# Fitting a minibinder to a loop-rich face of Nonlabens cytochrome C

Loops that mix aromatic, polar and charged side chains pose a chemical problem: a partner must cover nonpolar surface while compensating any polar group it takes out of water. Cytochrome C from Nonlabens presents such loops beside a helix, and here an 87-residue helical minibinder is varied against them. All structures and outcomes are computational predictions, not measurements, and only experiments could confirm them.

Target sequence: MKNTLLLIVIIASSSYASSQNLHLYGGADYTEYLGCMDCSRFDSKSIWNAFGDYGSSFSKTSIWNDLNNYGDPNNPLSPWNSVSNKAPKIIDDVGKFQGYLTANPSEKERSNSRLATELTKNYKKIPGDLGKWYKKLVVDYSKM

Starting binder: QKTYKEKYEEQLSNAEKQTKKVKKEAKKAGLSKSKLKKQLTKIEDDFTREMENILEYDGPDMTDEDKELIKKRIEKIKEYIKKRMKQ

The predicted pose of the binder on its target:
Amino acid sequence: MKNTLLLIVIIASSSYASSQNLHLYGGADYTEYLGCMDCSRFDSKSIWNAFGDYGSSFSKTSIWNDLNNYGDPNNPLSPWNSVSNKAPKIIDDVGKFQGYLTANPSEKERSNSRLATELTKNYKKIPGDLGKWYKKLVVDYSKM
Amino acid sequence: QKTYKEKYEEQLSNAEKQTKKVKKEAKKAGLSKSKLKKQLTKIEDDFTREMENILEYDGPDMTDEDKELIKKRIEKIKEYIKKRMKQ
């Protein structure tokens, strides 16, 4: 009983310390779900799951697919477009807007989080090894 | 709540489904054999990397017997991907 309660408190504290899960919504009306930025790489919603709808370089809903609306840096719906005002929104688990995931430095509400900044900085390299970048940007960064 | 064994089984199933989907869409889009092979090679590389990371886990719900069975299934899926590359 006491050890179980301590474990639950530690898990809950880790959740609060690591932040709420952050979700991407894109498209012209922001209704297209594009995945979870900081979920476990085993989660079906995770952008870090190489075989999921949101992490595969071949999925229509993946920001890593450079042949679709959301991964092509020349597409205005893509977070990697440096001049667009239509990049995806970051929304937390309670529905609160947390900024845009965008490479456009002129976007007034551009997310300034380290995760969002590193994604826009490294988007060409990340899909080459999602496991390495997940460890670096989500797992190891939370220890800093 | 899923166990690590269940998570492994799901990732194995997803890799197979993605291989089928990529090949089907490539035929529909008229991709060259070279471009299809490049895509399937990336799927195989991603699969290998993901499975190696998972097999390094020594959690209490993964016995040595479980790991050996998963290794055999990994090899079968690699063979499946390579077979699709030859078409």

Each mutant is built from, and compared with, the working design, the best obtained up to that point. Substitutions are always in the binder.

## The two binding helices

Y4W enlarges a helix 1 tyrosine that only grazes target F42. The modelled interface deteriorates. No reliable docking emerges, so contacts cannot explain why.

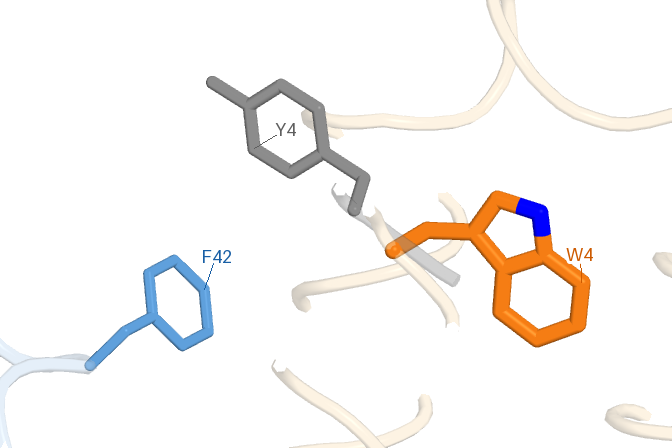
Y4W overlaid on the earlier pose near target F42, with the old side chain gray, the new one orange and target residues blue. Only one of the repeated predictions is pictured each time, with dashes for its possible hydrogen bonds; some don't hold up in repeat predictions, and the text doesn't count them.

The next mutant combines E25K, K42I and E50L. Binder E25 has no regular partner; K42 touches target F58 and hydrogen-bonds to the P127 backbone; E50 touches target F51 and forms a salt bridge with R41. Again the modelled interface deteriorates, leaving the placement uncertain. Lost polar bonds may be responsible, but no substitution is isolated.

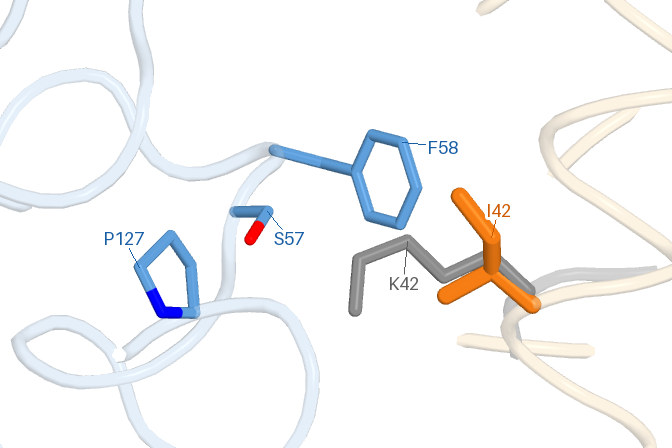
K42I overlaid on the earlier pose, with target S57, F58 and P127.

K7I replaces a lysine lying against target F42. The modelled interface improves greatly, and this becomes the working design. Isoleucine keeps the contact, probably covering the ring without bringing a charge beside it. Elsewhere, binder Y57 reaches target K135, D58 replaces E50 as the partner of target R41, and R49 loses its salt bridge to target D129.

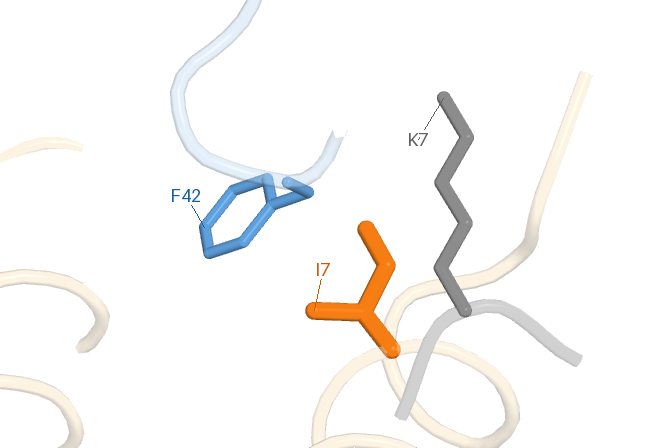
K7I beside target F42.

Y57W alters that helix 2 tyrosine at target K135. The modelled interface improves, and the substitution is kept. Tryptophan touches target R41 and G131 as well as K135, suggesting that its broader ring spans loop and helix better. Binder R49 regains its salt bridge.

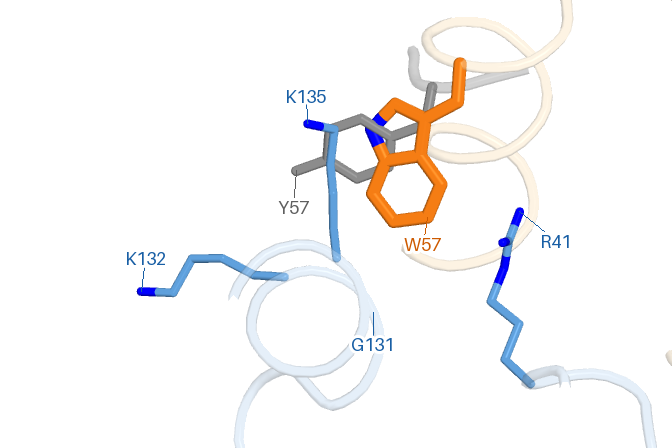
Y57W among target R41, G131, K132 and K135.

## Around target F51 and F58

Q18L, K21R and Q39L come together. Binder Q18 hydrogen-bonds to target S56 and the A50 backbone, both glutamines touch target F58, and K21 has no lasting contact. A large deterioration of the modelled interface follows. Both leucines meet F58 and R21 pairs with target D53, but the Q18 hydrogen bonds vanish, as does that from binder K42 to target P127. These polar losses may outweigh the gains.

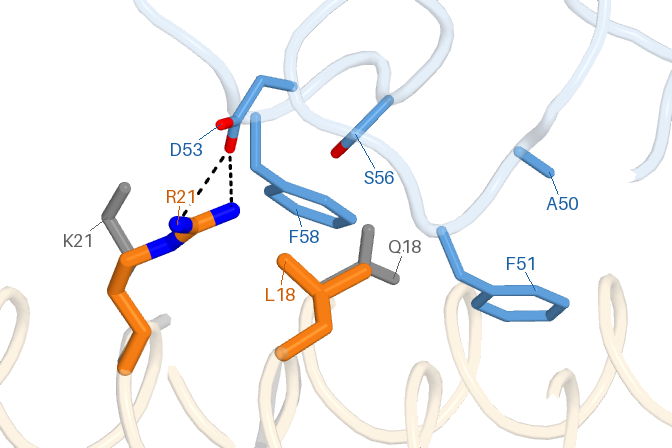
Q18L and K21R with target A50, F51, D53, S56 and F58.

I43L, D46H and I54E change helix 2 residues that rest, respectively, against target F58, A50 and F51, and F42. The modelled interface deteriorates severely, and no credible arrangement is found. A charge beside F42 or a bulky histidine beside F51 could each be costly.

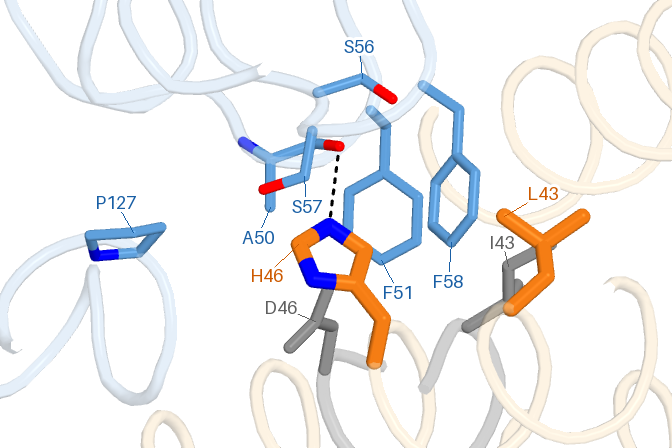
D46H and I43L near target A50, F51, F58 and P127.

D46T alone changes the aspartate against target A50 and F51. Here too the modelled interface deteriorates sharply. Threonine retains F51 but loses A50, while binder Q18 and K42 lose their hydrogen bonds to the target backbone. Aspartate may help align its neighbours in a way that branched threonine cannot.

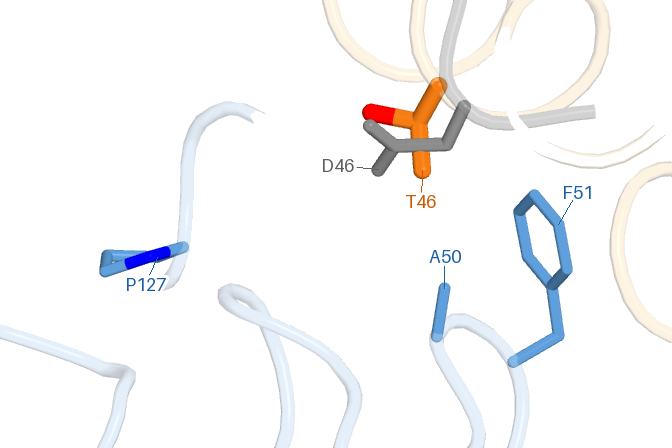
D46T with target A50, F51 and P127.

## The polar rim and the middle of helix 1

R49Y replaces an arginine that forms a salt bridge with target D129 and hydrogen-bonds to the G128 backbone. The modelled interface deteriorates greatly. Tyrosine finds no stable partner, the binder shifts, and its W57 leaves target G131. The long, positive side chain probably anchors this edge.

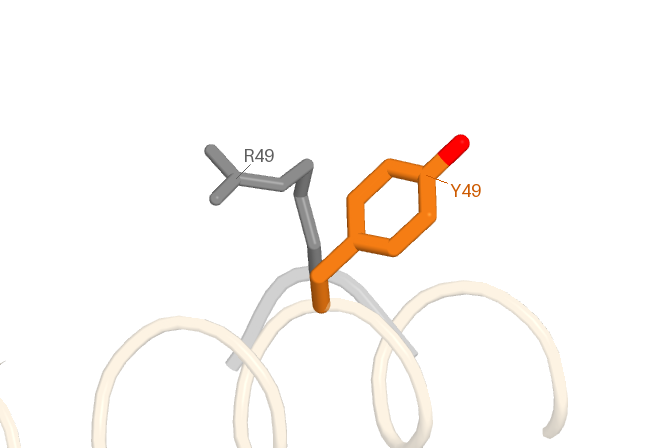
R49Y with the old binder overlaid on the new pose and no target residue close enough to draw.

K20L changes a helix 1 lysine with no persistent target contact. The modelled interface is essentially unchanged, and the working design stands. Leucine also stays clear of the target, which likely explains the indifference.

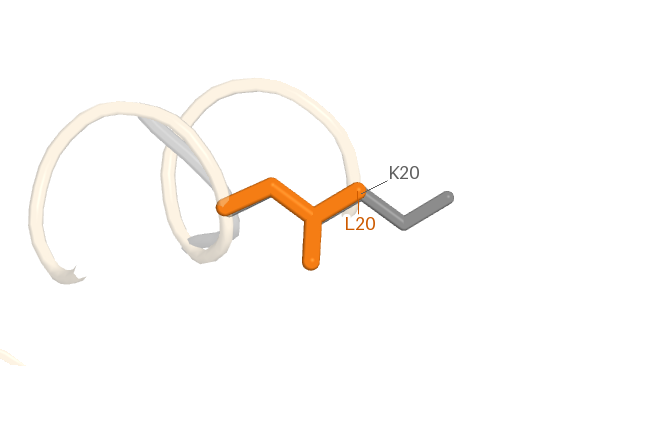
K20L, with no target residue close enough to draw.

## Across the aromatic loop

Another mutant carries Q11M, D46T and D58W. Binder Q11 touches target F42 and hydrogen-bonds to N49, D46 meets target A50 and F51, and D58 pairs with target R41. The modelled interface deteriorates steeply. M11 and W58 contact F42 but forfeit those polar bonds, and T46 again keeps only F51. Since D46T is damaging alone, the cost of its companions is unknown.

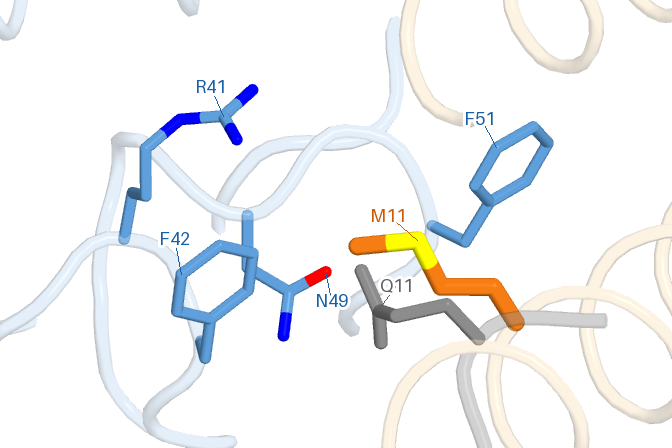
Q11M with target R41, F42, N49 and F51.

F47L shrinks the binder ring that lies against target F51. The result is a large deterioration of the modelled interface. Leucine still reaches F51, but binder E50 and I54 lose target F42, and W57 loses target R41. The phenylalanine may therefore set how helix 2 sits.

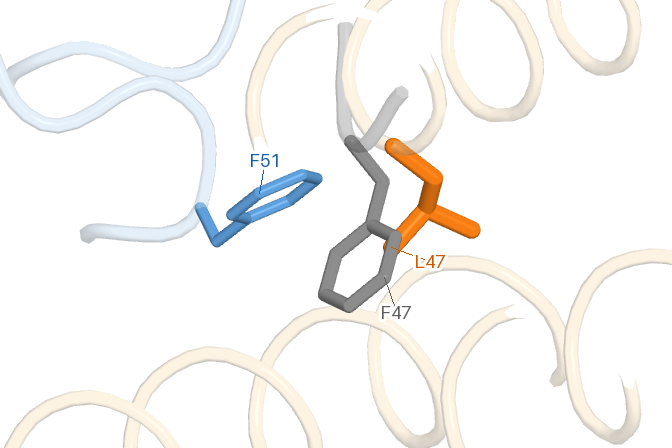
F47L beside target F51.

I7Y puts a ring in place of the isoleucine on target F42. The modelled interface deteriorates. Tyrosine keeps the contact, but binder Q11 loses F42, and Q18 and D46 lose target A50. Together with the lysine result, this suggests a preference for a compact, nonpolar side chain.

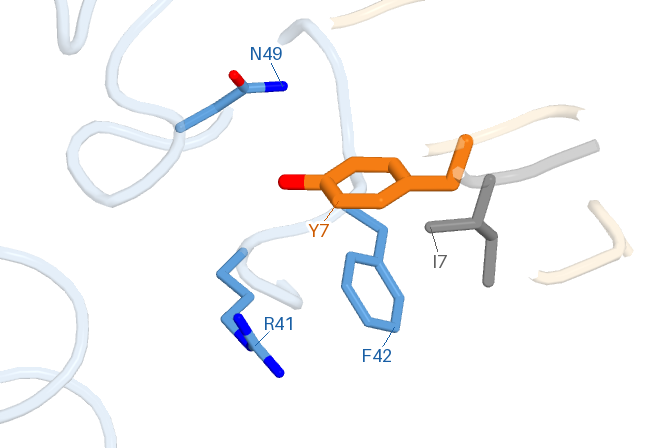
I7Y with target R41, F42 and N49.

Q11T, Q39I and K42V introduce branched side chains. Binder Q11 contacts target F42 and N49, Q39 touches target F58, and K42 meets target S57, F58 and the P127 backbone. The modelled interface deteriorates drastically, with no dependable binding geometry. Reduced reach and lost hydrogen bonds are plausible causes that cannot be separated.

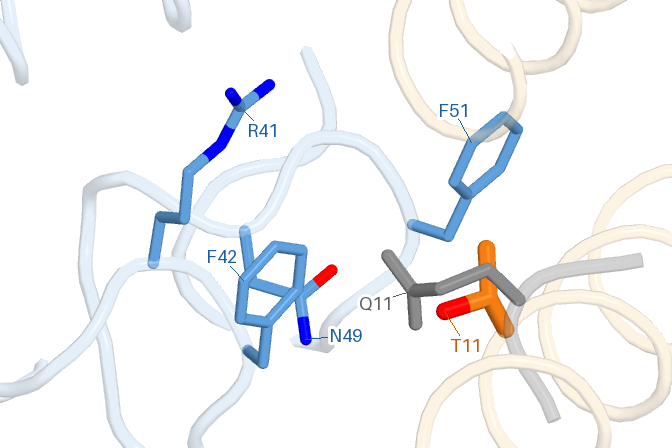
Q11T with target R41, F42, N49 and F51.

E50A truncates a glutamate now touching target F42 and F51. Deterioration of the modelled interface is large, and the binder cannot be placed with confidence. Glutamate has no salt bridge in this working design, so its value may lie partly in filling space between the rings.

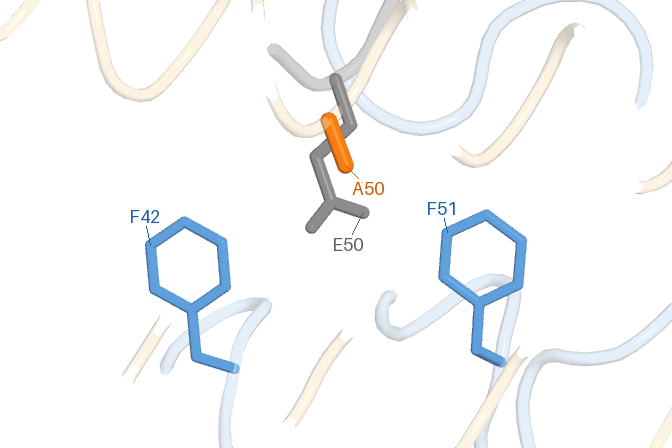
E50A overlaid on the earlier pose, with target F42 and F51.

## Along helix 1

Q18A shortens the glutamine that hydrogen-bonds to target A50 and S56 and touches F58. The modelled interface deteriorates greatly. Alanine holds no contact, and binder E50 loses target F51. The methyl group is probably too short to reach the loop.

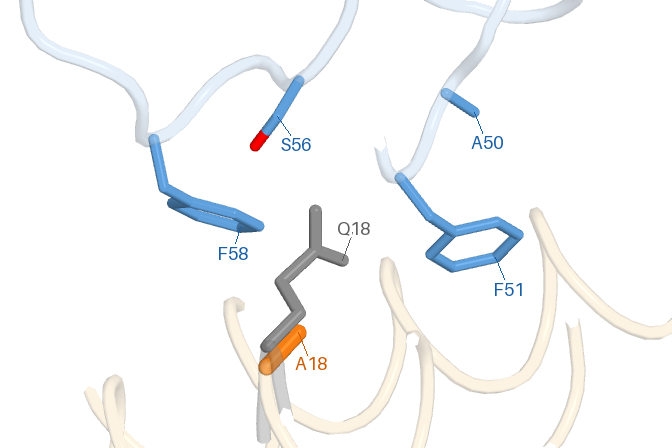
Q18A with target A50, F51, S56 and F58.

Y4W, N14M and Q18L are combined. Binder Y4 now has no consistent contact, N14 just brushes target F51, and Q18 retains the partners described above. The modelled interface improves, making this the working design. W4 meets target F42, M14 lies across target S44, N49 and F51, and L18 touches target F51 and S56. Binder K21 also pairs with target D53.

Broader nonpolar coverage may repay the lost hydrogen bonds. No single substitution earns the credit, however: Y4W and Q18L both appear in earlier, poorer mutants, so their effects may depend on context.

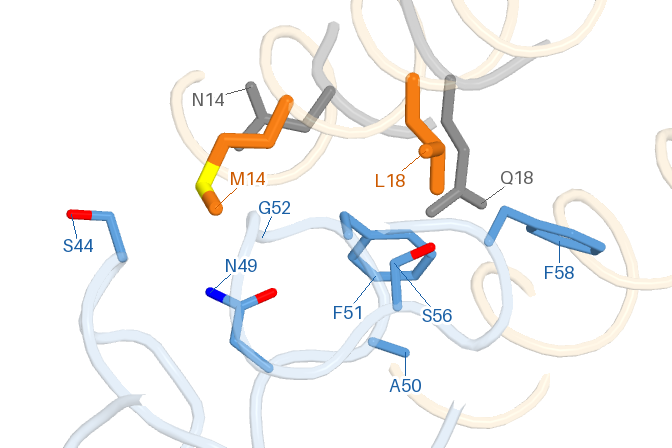
Q18L and N14M with target S44, N49, F51, S56 and F58.

## The charged margins

L31Y, N53Q and K71H alter two binder residues without regular target contacts, plus N53, which skims target R41 and G131. The modelled interface holds roughly level, and the mutant is not adopted. Y31 and H71 remain unengaged. Q53 touches G131 and hydrogen-bonds to target R41 and D129, but their salt bridges with binder D58 and R49 disappear, perhaps an even trade.

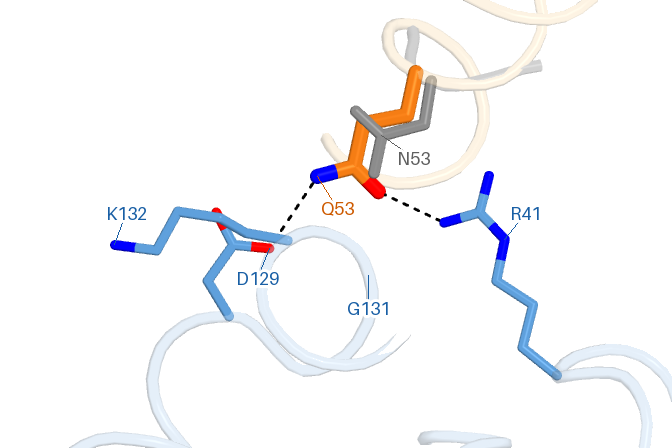
N53Q with target R41, D129, G131 and K132.

K21R exchanges the lysine paired with target D53. The modelled interface changes little, so lysine stays. Arginine forms the same salt bridge, suggesting that either positive group serves.

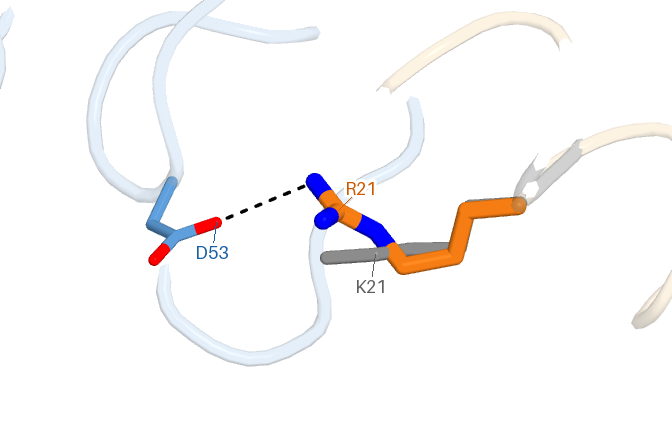
K21R beside target D53.

## What the site asks of a binder

The best design carries Y4W, K7I, N14M, Q18L and Y57W. Its interface is confidently predicted and greatly improved over the start.

Final binder: QKTWKEIYEEQLSMAEKLTKKVKKEAKKAGLSKSKLKKQLTKIEDDFTREMENILEWDGPDMTDEDKELIKKRIEKIKEYIKKRMKQ

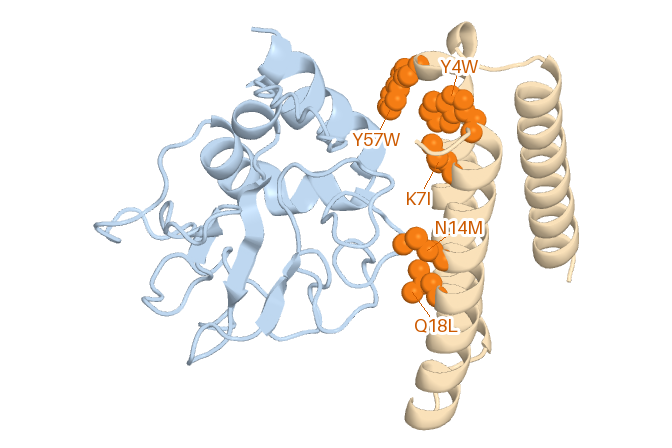
The final complex, with the target pale blue, the binder pale orange and side chains that differ from the start as orange spheres.

The predictions favor close coverage of the target's exposed phenylalanines. Target F42 suits compact, nonpolar I7, accompanied by binder W4, Q11, I54 and a long side chain at 50. Target F51 prefers aromatic F47 and aspartate at 46, with binder M14 and L18 supported only as part of a combination. Binder V22, Q39, K42 and I43 cover target F58, although none is tested alone.

At the rim, the models favor broad W57 between the target's loop and helix, and complementary charges: binder R49 opposite target D129, E50 and D58 near target R41, and lysine or arginine at 21 facing target D53. They argue against alanine at binder positions 18 or 50, leucine at 47, threonine at 46, tyrosine at 49, and lysine or tyrosine at 7. Added hydrophobicity is not predicted to help where it misses the target, and it is risky where it displaces a polar anchor.